# Tuning a nanobody against the 3'-phosphatase ZDP

The target was polynucleotide 3'-phosphatase ZDP from Hibiscus syriacus.

Target sequence: MSTKIVAEYAKSGRSSCKKCGNAITAQALRLGLVSRDARGFDMTKWHHLDCFAGKIDSVDGIKGFDTLKGVDQEALKNLADGSIKSTKQMRQN

Starting nanobody, numbered sequentially along the chain: DVQLQASGGGSVQAGGSLRLSCVASQNIFDFVATGWYRQVPGSQRERVALIIRNFKLQAGSVEGRFTISRDNAKNSIYLQMNNLKPEDSAVYYCRATDDNIYWGQGTQVTVSS

Co-folded model of the target and the binder:
Amino acid sequence: MSTKIVAEYAKSGRSSCKKCGNAITAQALRLGLVSRDARGFDMTKWHHLDCFAGKIDSVDGIKGFDTLKGVDQEALKNLADGSIKSTKQMRQN
Amino acid sequence: DVQLQASGGGSVQAGGSLRLSCVASQNIFDFVATGWYRQVPGSQRERVALIIRNFKLQAGSVEGRFTISRDNAKNSIYLQMNNLKPEDSAVYYCRATDDNIYWGQGTQVTVSS
């Protein structure tokens, strides 16, 4: 029942980002939240990398992480770090 | 409310350089990600460069020619654009993201052959 995160390069340009509504172009890195809908089927809500802020606290358990280019792995690690650390904590430091 | 103000656009000949600036109304460290996007008429906005924390990422089409930077004392991000080509002509927008997405006003960049 837990939400899972998947990462992959988009197979086509037909998906849309659930955060901003714009298309995710083919071969772009996309991050999916996999959840179960009311009918019991899995559904994936895709997002651009830069639209996934606040939805990730660790790269551990991201399905497909190991298949990504190194630069994209680093971007995700930094996104997780930024999402864990409160901006209020950084300001007050 | 968060406000972002982009500036520095203009007209240059191919091979030229421009520096775009974007000033935020609050501490730039308040955002998980900040970056630059561009848009030509009829297309959606395209990510050009992004800073996530201290990690910089650029679009493949501009790699090596554009450099994103941040100046925390001035609450600003910048885009240094070198060796400009006609296909770089677009309206450029800065963007900041926490849980929400904030856009600056666009600044026009026009590169003539």

All structures and outcomes described here came from computer predictions, and none was measured in a laboratory.

## Trial 1: N27I and F29Y

The binder's Asn27 and Phe29, both in CDR1, had no lasting contact with the target. Changed to isoleucine and tyrosine, they gave a variant that underperformed its parent, the starting design, in silico.

Neither new residue engaged the target. Elsewhere, binder Thr97 gained a hydrogen bond to the backbone of target Asp50, and binder Val32 lost its packing against target Ala53. These differences did not clearly explain the result.

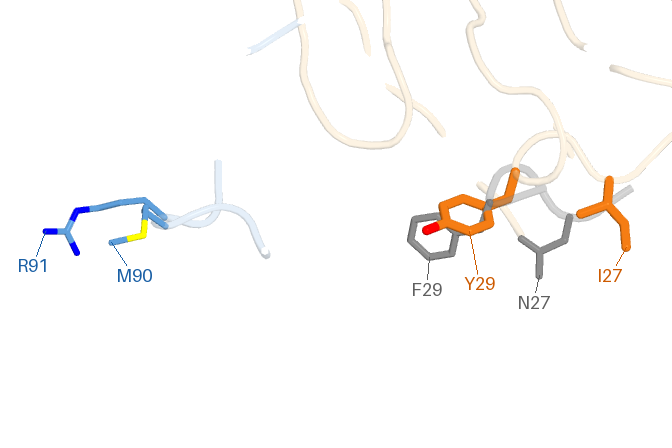
N27I and F29Y are shown with target Met90 and Arg91, with old side chains in gray, new ones in orange and target residues in blue. The close-ups each come from a single predicted structure, whose polar contacts are dashed; the discussion ignores those that don't recur across predictions.

## Trial 2: F29L and D99E

Binder Phe29 became leucine, while Asp99 in CDR3, whose backbone hydrogen-bonded to target Lys19, became glutamate. In silico, the pair underperformed the parent.

Leu29 stayed off the interface and Glu99 kept the backbone bond. The pose shifted, with binder Tyr37 settling against target Asp50 and binder Val32 leaving target Ala53. The longer glutamate may have nudged the loop, though it was not tested alone.

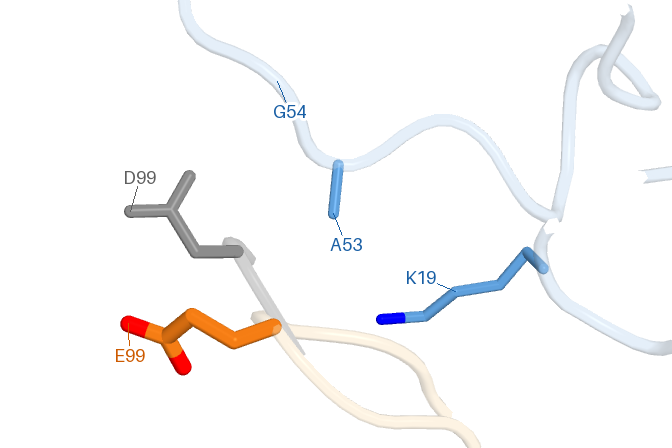
D99E is shown with target Lys19, Ala53 and Gly54.

## Trial 3: I52Y and R53Y

Tyrosines replaced two neighbors in the binder's CDR2. Ile52 had nestled among target Leu49, Ala75, Asn78 and Leu79, while Arg53 lay against target Asn78 and Gly82, near the similarly charged Lys85.

The variant underperformed by a wide margin in silico and could not be placed reliably on the target. A tyrosine at 52 was plausibly too bulky for that largely nonpolar helical patch, outweighing any relief of charge repulsion at 53.

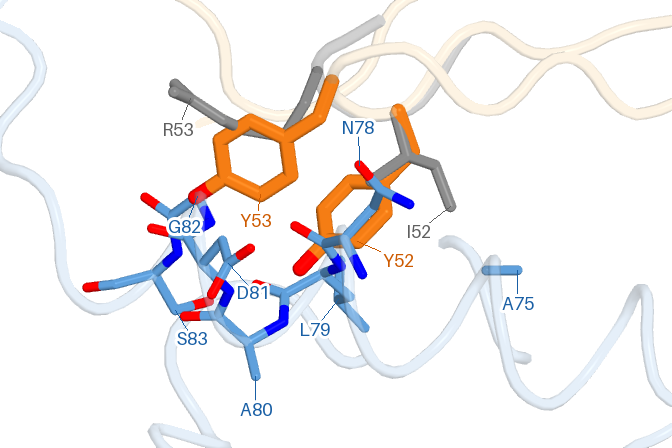
I52Y and R53Y are overlaid on the parent's pose, with target Ala75, Asn78, Leu79 and Gly82.

## Trial 4: V32L and N100W

Leucine replaced binder Val32, which rested on target Ala53 and Gly82, and tryptophan replaced binder Asn100, which only grazed target Lys19. This combination underperformed in silico.

Leu32 kept the same partners, and Trp100 still only brushed the lysine. Binder Tyr37 gained packing against target Asp50, but binder Ile52 lost target Ala75. One possible cost was a large aromatic ring with little to bury itself against.

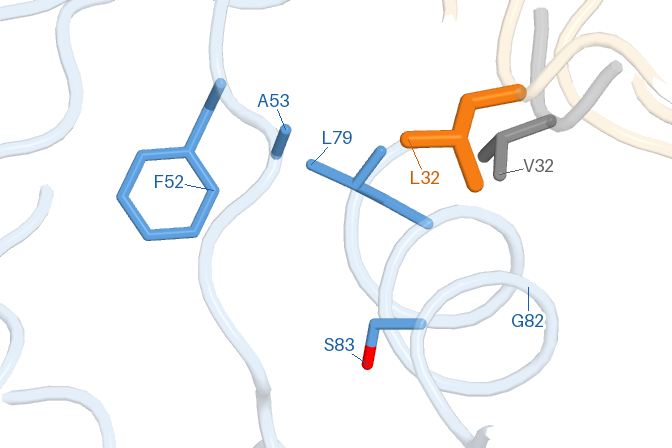
V32L is shown with target Phe52, Ala53, Leu79 and Gly82.

## Trial 5: L50Y and I52L

In CDR2, Leu50 leaned on target Asp50, and Ile52 occupied the patch around target Leu49 and Leu79. They became tyrosine and leucine, and the design underperformed heavily in silico.

No dependable pose emerged. The tyrosine may have crowded the target's aspartate, or leucine's different branching may have fitted the patch poorly.

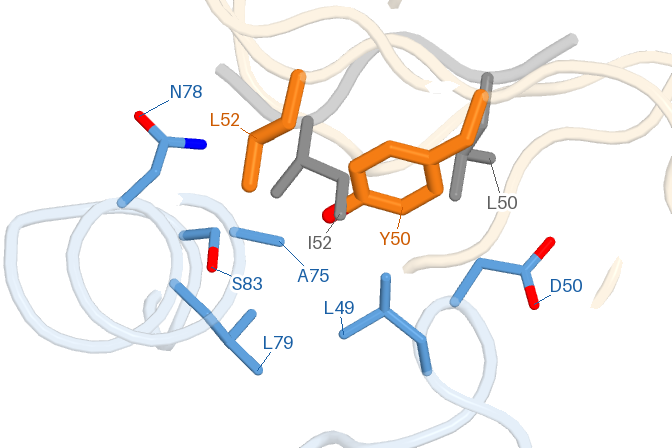
L50Y and I52L are shown with target Leu49, Asp50, Asn78 and Leu79.

## Trial 6: F29V and I52F

Valine replaced the binder's noncontacting Phe29, and phenylalanine replaced Ile52, which touched target Leu49, Ala75, Asn78 and Leu79. The parent far outperformed this variant in silico.

The variant's placement was uncertain. Since phenylalanine is nonpolar too, the result suggested that shape mattered at position 52, although a cost from F29V could not be excluded.

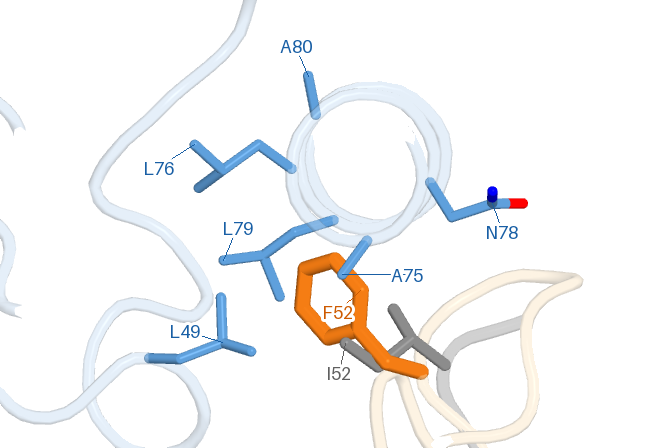
I52F is overlaid on the parent's pose, with target Leu49, Ala75, Asn78 and Leu79.

## Trial 7: F29Y and F55R

Binder Phe55 in CDR2, lying along target Val71, Glu74, Ala75 and Asn78, became arginine. Off the interface, Phe29 became tyrosine. Together they underperformed sharply in silico.

There was no trustworthy pose to inspect. Arginine could in principle pair with target Glu74, but its long, charged side chain may have been a poor match for the nearby valine and alanine.

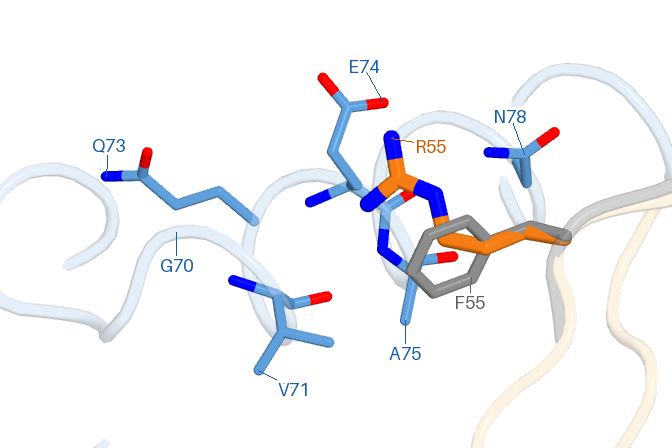
F55R is overlaid on the parent's pose, with target Val71, Glu74, Ala75 and Asn78.

## Trial 8: T97L and N100D

In CDR3, Thr97 skimmed target Asp50 and Ala53, and Asn100 skimmed target Lys19. With leucine and aspartate in their places, the design outperformed the parent in silico, and both changes were carried forward.

The pose shifted, and Leu97 packed against target Cys51 and Ala53, while binder Val32 lost its packing on that alanine. Asp100 remained at the fringe of the lysine. Better nonpolar packing at 97 was a likely reason, though charge attraction at 100 might have contributed.

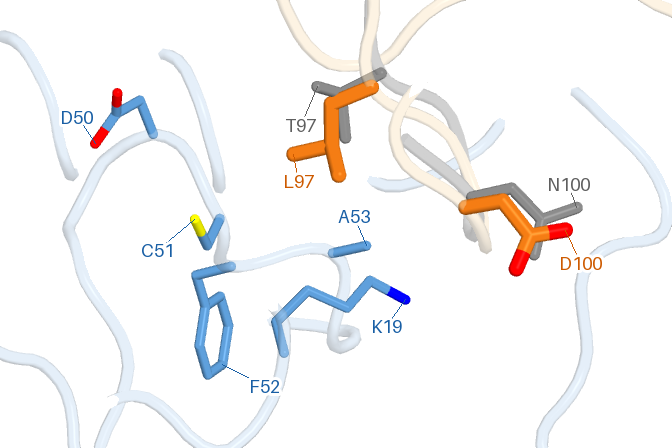
T97L and N100D are shown with target Lys19, Asp50, Cys51 and Ala53.

## Trial 9: V32I and A33N

Binder Val32 now made only glancing contact with target Phe52, Ala53, Leu79 and Lys88, and its CDR1 neighbor Ala33 had no stable partner. Changing them to isoleucine and asparagine produced a design that outperformed in silico and became the parent.

Ile32 reached target Ala53, which binder Leu97 gave up, and Asn33 hydrogen-bonded to the backbone of target Asp50. The extra reach, the new amide or both probably helped CDR1 meet the surface.

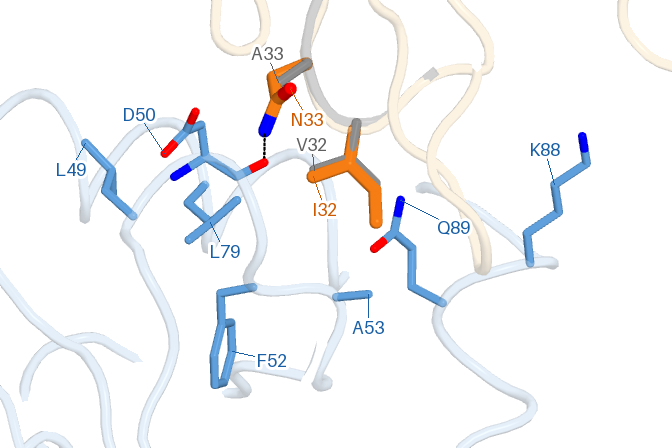
V32I and A33N are shown with target Asp50, Phe52, Ala53 and Leu79.

## Trial 10: N54K and F55A

Lysine replaced binder Asn54, which lightly touched target Asn78. Alanine replaced binder Phe55, which covered target Val71, Glu74, Ala75 and Asn78. In silico the variant outperformed the parent, and both changes were kept.

Lys54 hydrogen-bonded through its backbone to target Asn78, while Ala55 retained only target Glu74 and Asn78. Removing the ring may have let the loop sit better against the helix. Because the new bond came from the backbone, it was no evidence that lysine's charge helped.

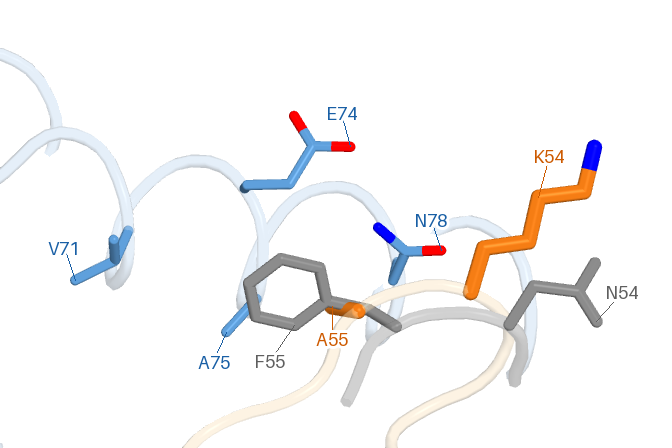
N54K and F55A are shown with target Val71, Glu74, Ala75 and Asn78.

## Trial 11: A55F and L97V

Binder Ala55, against target Glu74 and Asn78, returned to phenylalanine, and binder Leu97, against target Cys51, shrank to valine. The result underperformed in silico.

Phe55 recovered its earlier contacts, but Val97 merely grazed target Asp50. The pose moved, costing binder Lys54 its backbone bond and binder Arg47 its packing against Asp50. The ring's wider footprint apparently did not make up for these losses.

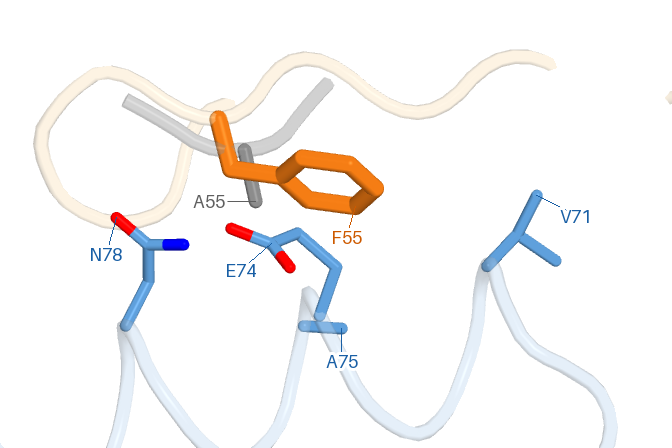
A55F is shown with target Val71, Glu74, Ala75 and Asn78.

## Trial 12: I32M and R95H

Methionine replaced binder Ile32, which touched target Ala53. Histidine replaced Arg95 in CDR3, which held target Asp50 through packing, a salt bridge and a hydrogen bond to its backbone. The design underperformed severely in silico.

It had no convincing pose. Histidine is shorter than arginine and mostly neutral, so it probably could not reproduce those interactions. The flexible methionine may also have hurt.

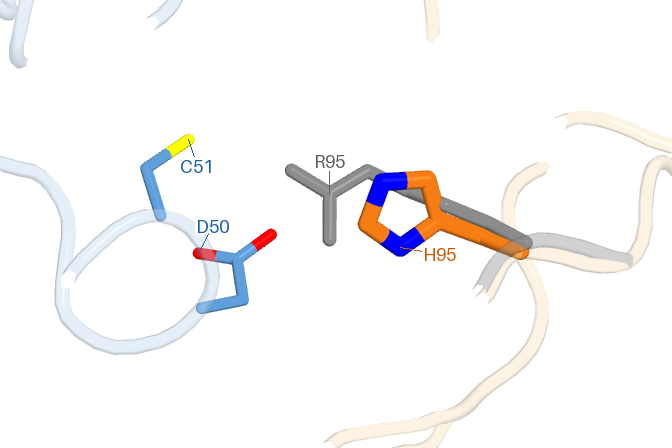
R95H is overlaid on the parent's pose, with target Asp50 and Cys51.

## Trial 13: I52V and D99Q

Binder Ile52, now touching target Leu49, Asn78 and Leu79, was trimmed to valine. Binder Asp99, bonded through its backbone to target Lys19, became glutamine. The parent outperformed this variant in silico.

Gln99 preserved the bond, but Val52 reached only target Leu79. Valine likely underfilled the patch, and losing a negative charge near the lysine was another possible cost.

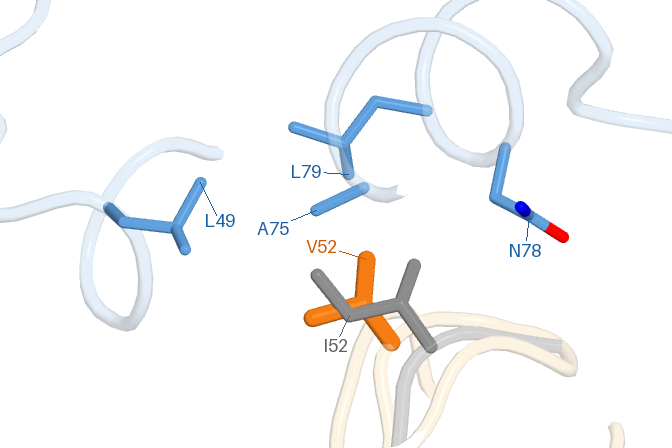
I52V is shown with target Leu49, Ala75, Asn78 and Leu79.

## Trial 14: R53Q and L97Y

Binder Arg53 stretched along target Asn78, Asp81, Gly82 and Lys85, and binder Leu97 sat on target Cys51. Exchanged for glutamine and tyrosine, they gave a variant that greatly underperformed in silico.

The prediction settled on no reliable arrangement. Arginine's packing may have been worth more than its repulsion from the lysine cost, or tyrosine may have been too large at 97.

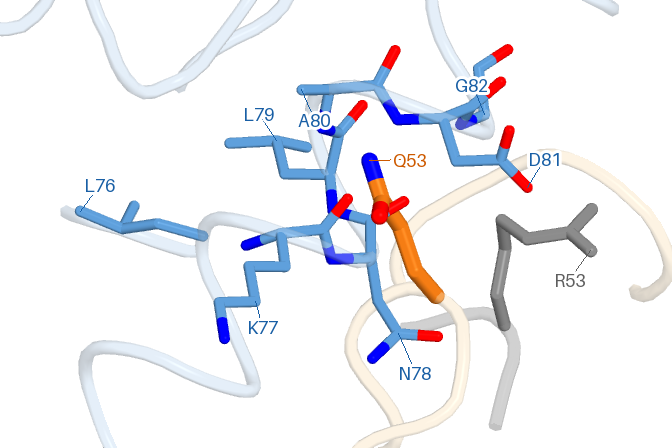
R53Q is overlaid on the parent's pose, with target Asn78, Asp81 and Gly82.

## Trial 15: N33P and L97T

Proline replaced binder Asn33, which packed against target Asp50 and bonded to its backbone. Binder Leu97, on target Cys51, reverted to threonine. In silico, the pair underperformed by a large margin.

Pro33 touched target Asp50 and Leu79 without the hydrogen bond, and Thr97 met target Lys19 instead of Cys51. Binder Phe31 picked up target Lys85, Ser86 and Gln89, while binder Ile32 and Arg53 lost target Ala53 and Asp81, respectively. The new packing seemed a poor substitute for the interactions lost around Asp50.

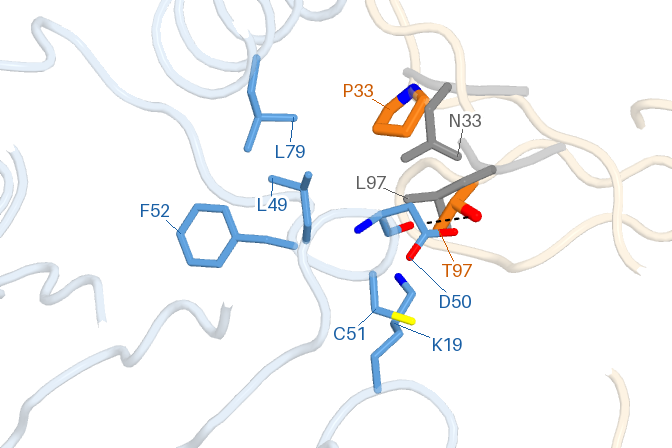
N33P and L97T are shown with target Lys19, Asp50, Cys51 and Leu79.

## Trial 16: F29L and D100N

Binder Phe29, still without a steady partner, became leucine, and binder Asp100, at the edge of target Lys19, reverted to asparagine. The variant performed about level with the parent in silico, so the parent was retained.

Contacts at both positions were unchanged, though binder Arg95 lost its salt bridge to target Asp50. Tolerance of the reversion suggested that T97L had mattered more than N100D in trial 8.

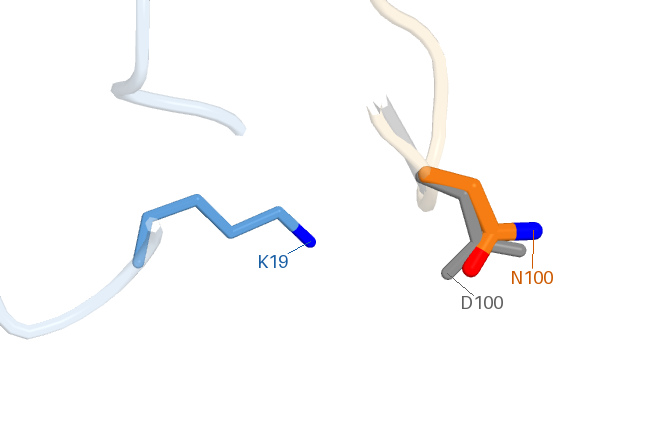
D100N is shown with target Lys19.

## The final design

The best design came from trial 10 and carried V32I, A33N, N54K, F55A, T97L and N100D. It far outperformed the starting nanobody in silico, with a confidently predicted interface.

Final sequence: DVQLQASGGGSVQAGGSLRLSCVASQNIFDFINTGWYRQVPGSQRERVALIIRKAKLQAGSVEGRFTISRDNAKNSIYLQMNNLKPEDSAVYYCRALDDDIYWGQGTQVTVSS

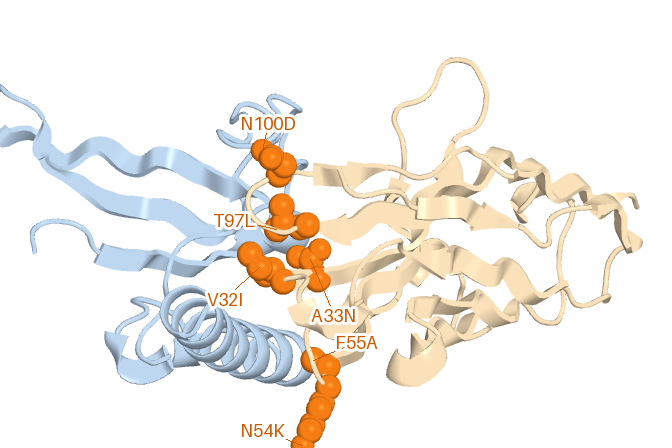
The whole final complex is shown with the target in pale blue, the binder in pale orange and the side chains that differ from the start as orange spheres.

## What this target wants from a binder

The predictions favored a polar network around target Asp50: salt bridges from binder Arg47 and Arg95, and hydrogen bonds from Tyr37 and Asn33. Aliphatic binder residues surrounded it, with Leu50 on target Leu49 and Asp50, Ile32 on target Ala53, and Leu97 on target Cys51. The binder's Ile101 and the backbone of Asp99 met the target's Lys19 loop.

Along the target helix from Val71 to Lys85, the favored CDR2 had isoleucine at 52, a long arginine at 53, a backbone hydrogen bond from 54, a small alanine at 55 and a nonpolar leucine at 57.

Because changes came in pairs, these preferences remained inferences. The predictions argued most consistently against replacing binder Ile52, and also disfavored designs with tyrosine at 50 or 97, arginine at 55, histidine at 95 or proline at 33. Changes at the noncontacting positions 27 and 29 brought no evident benefit.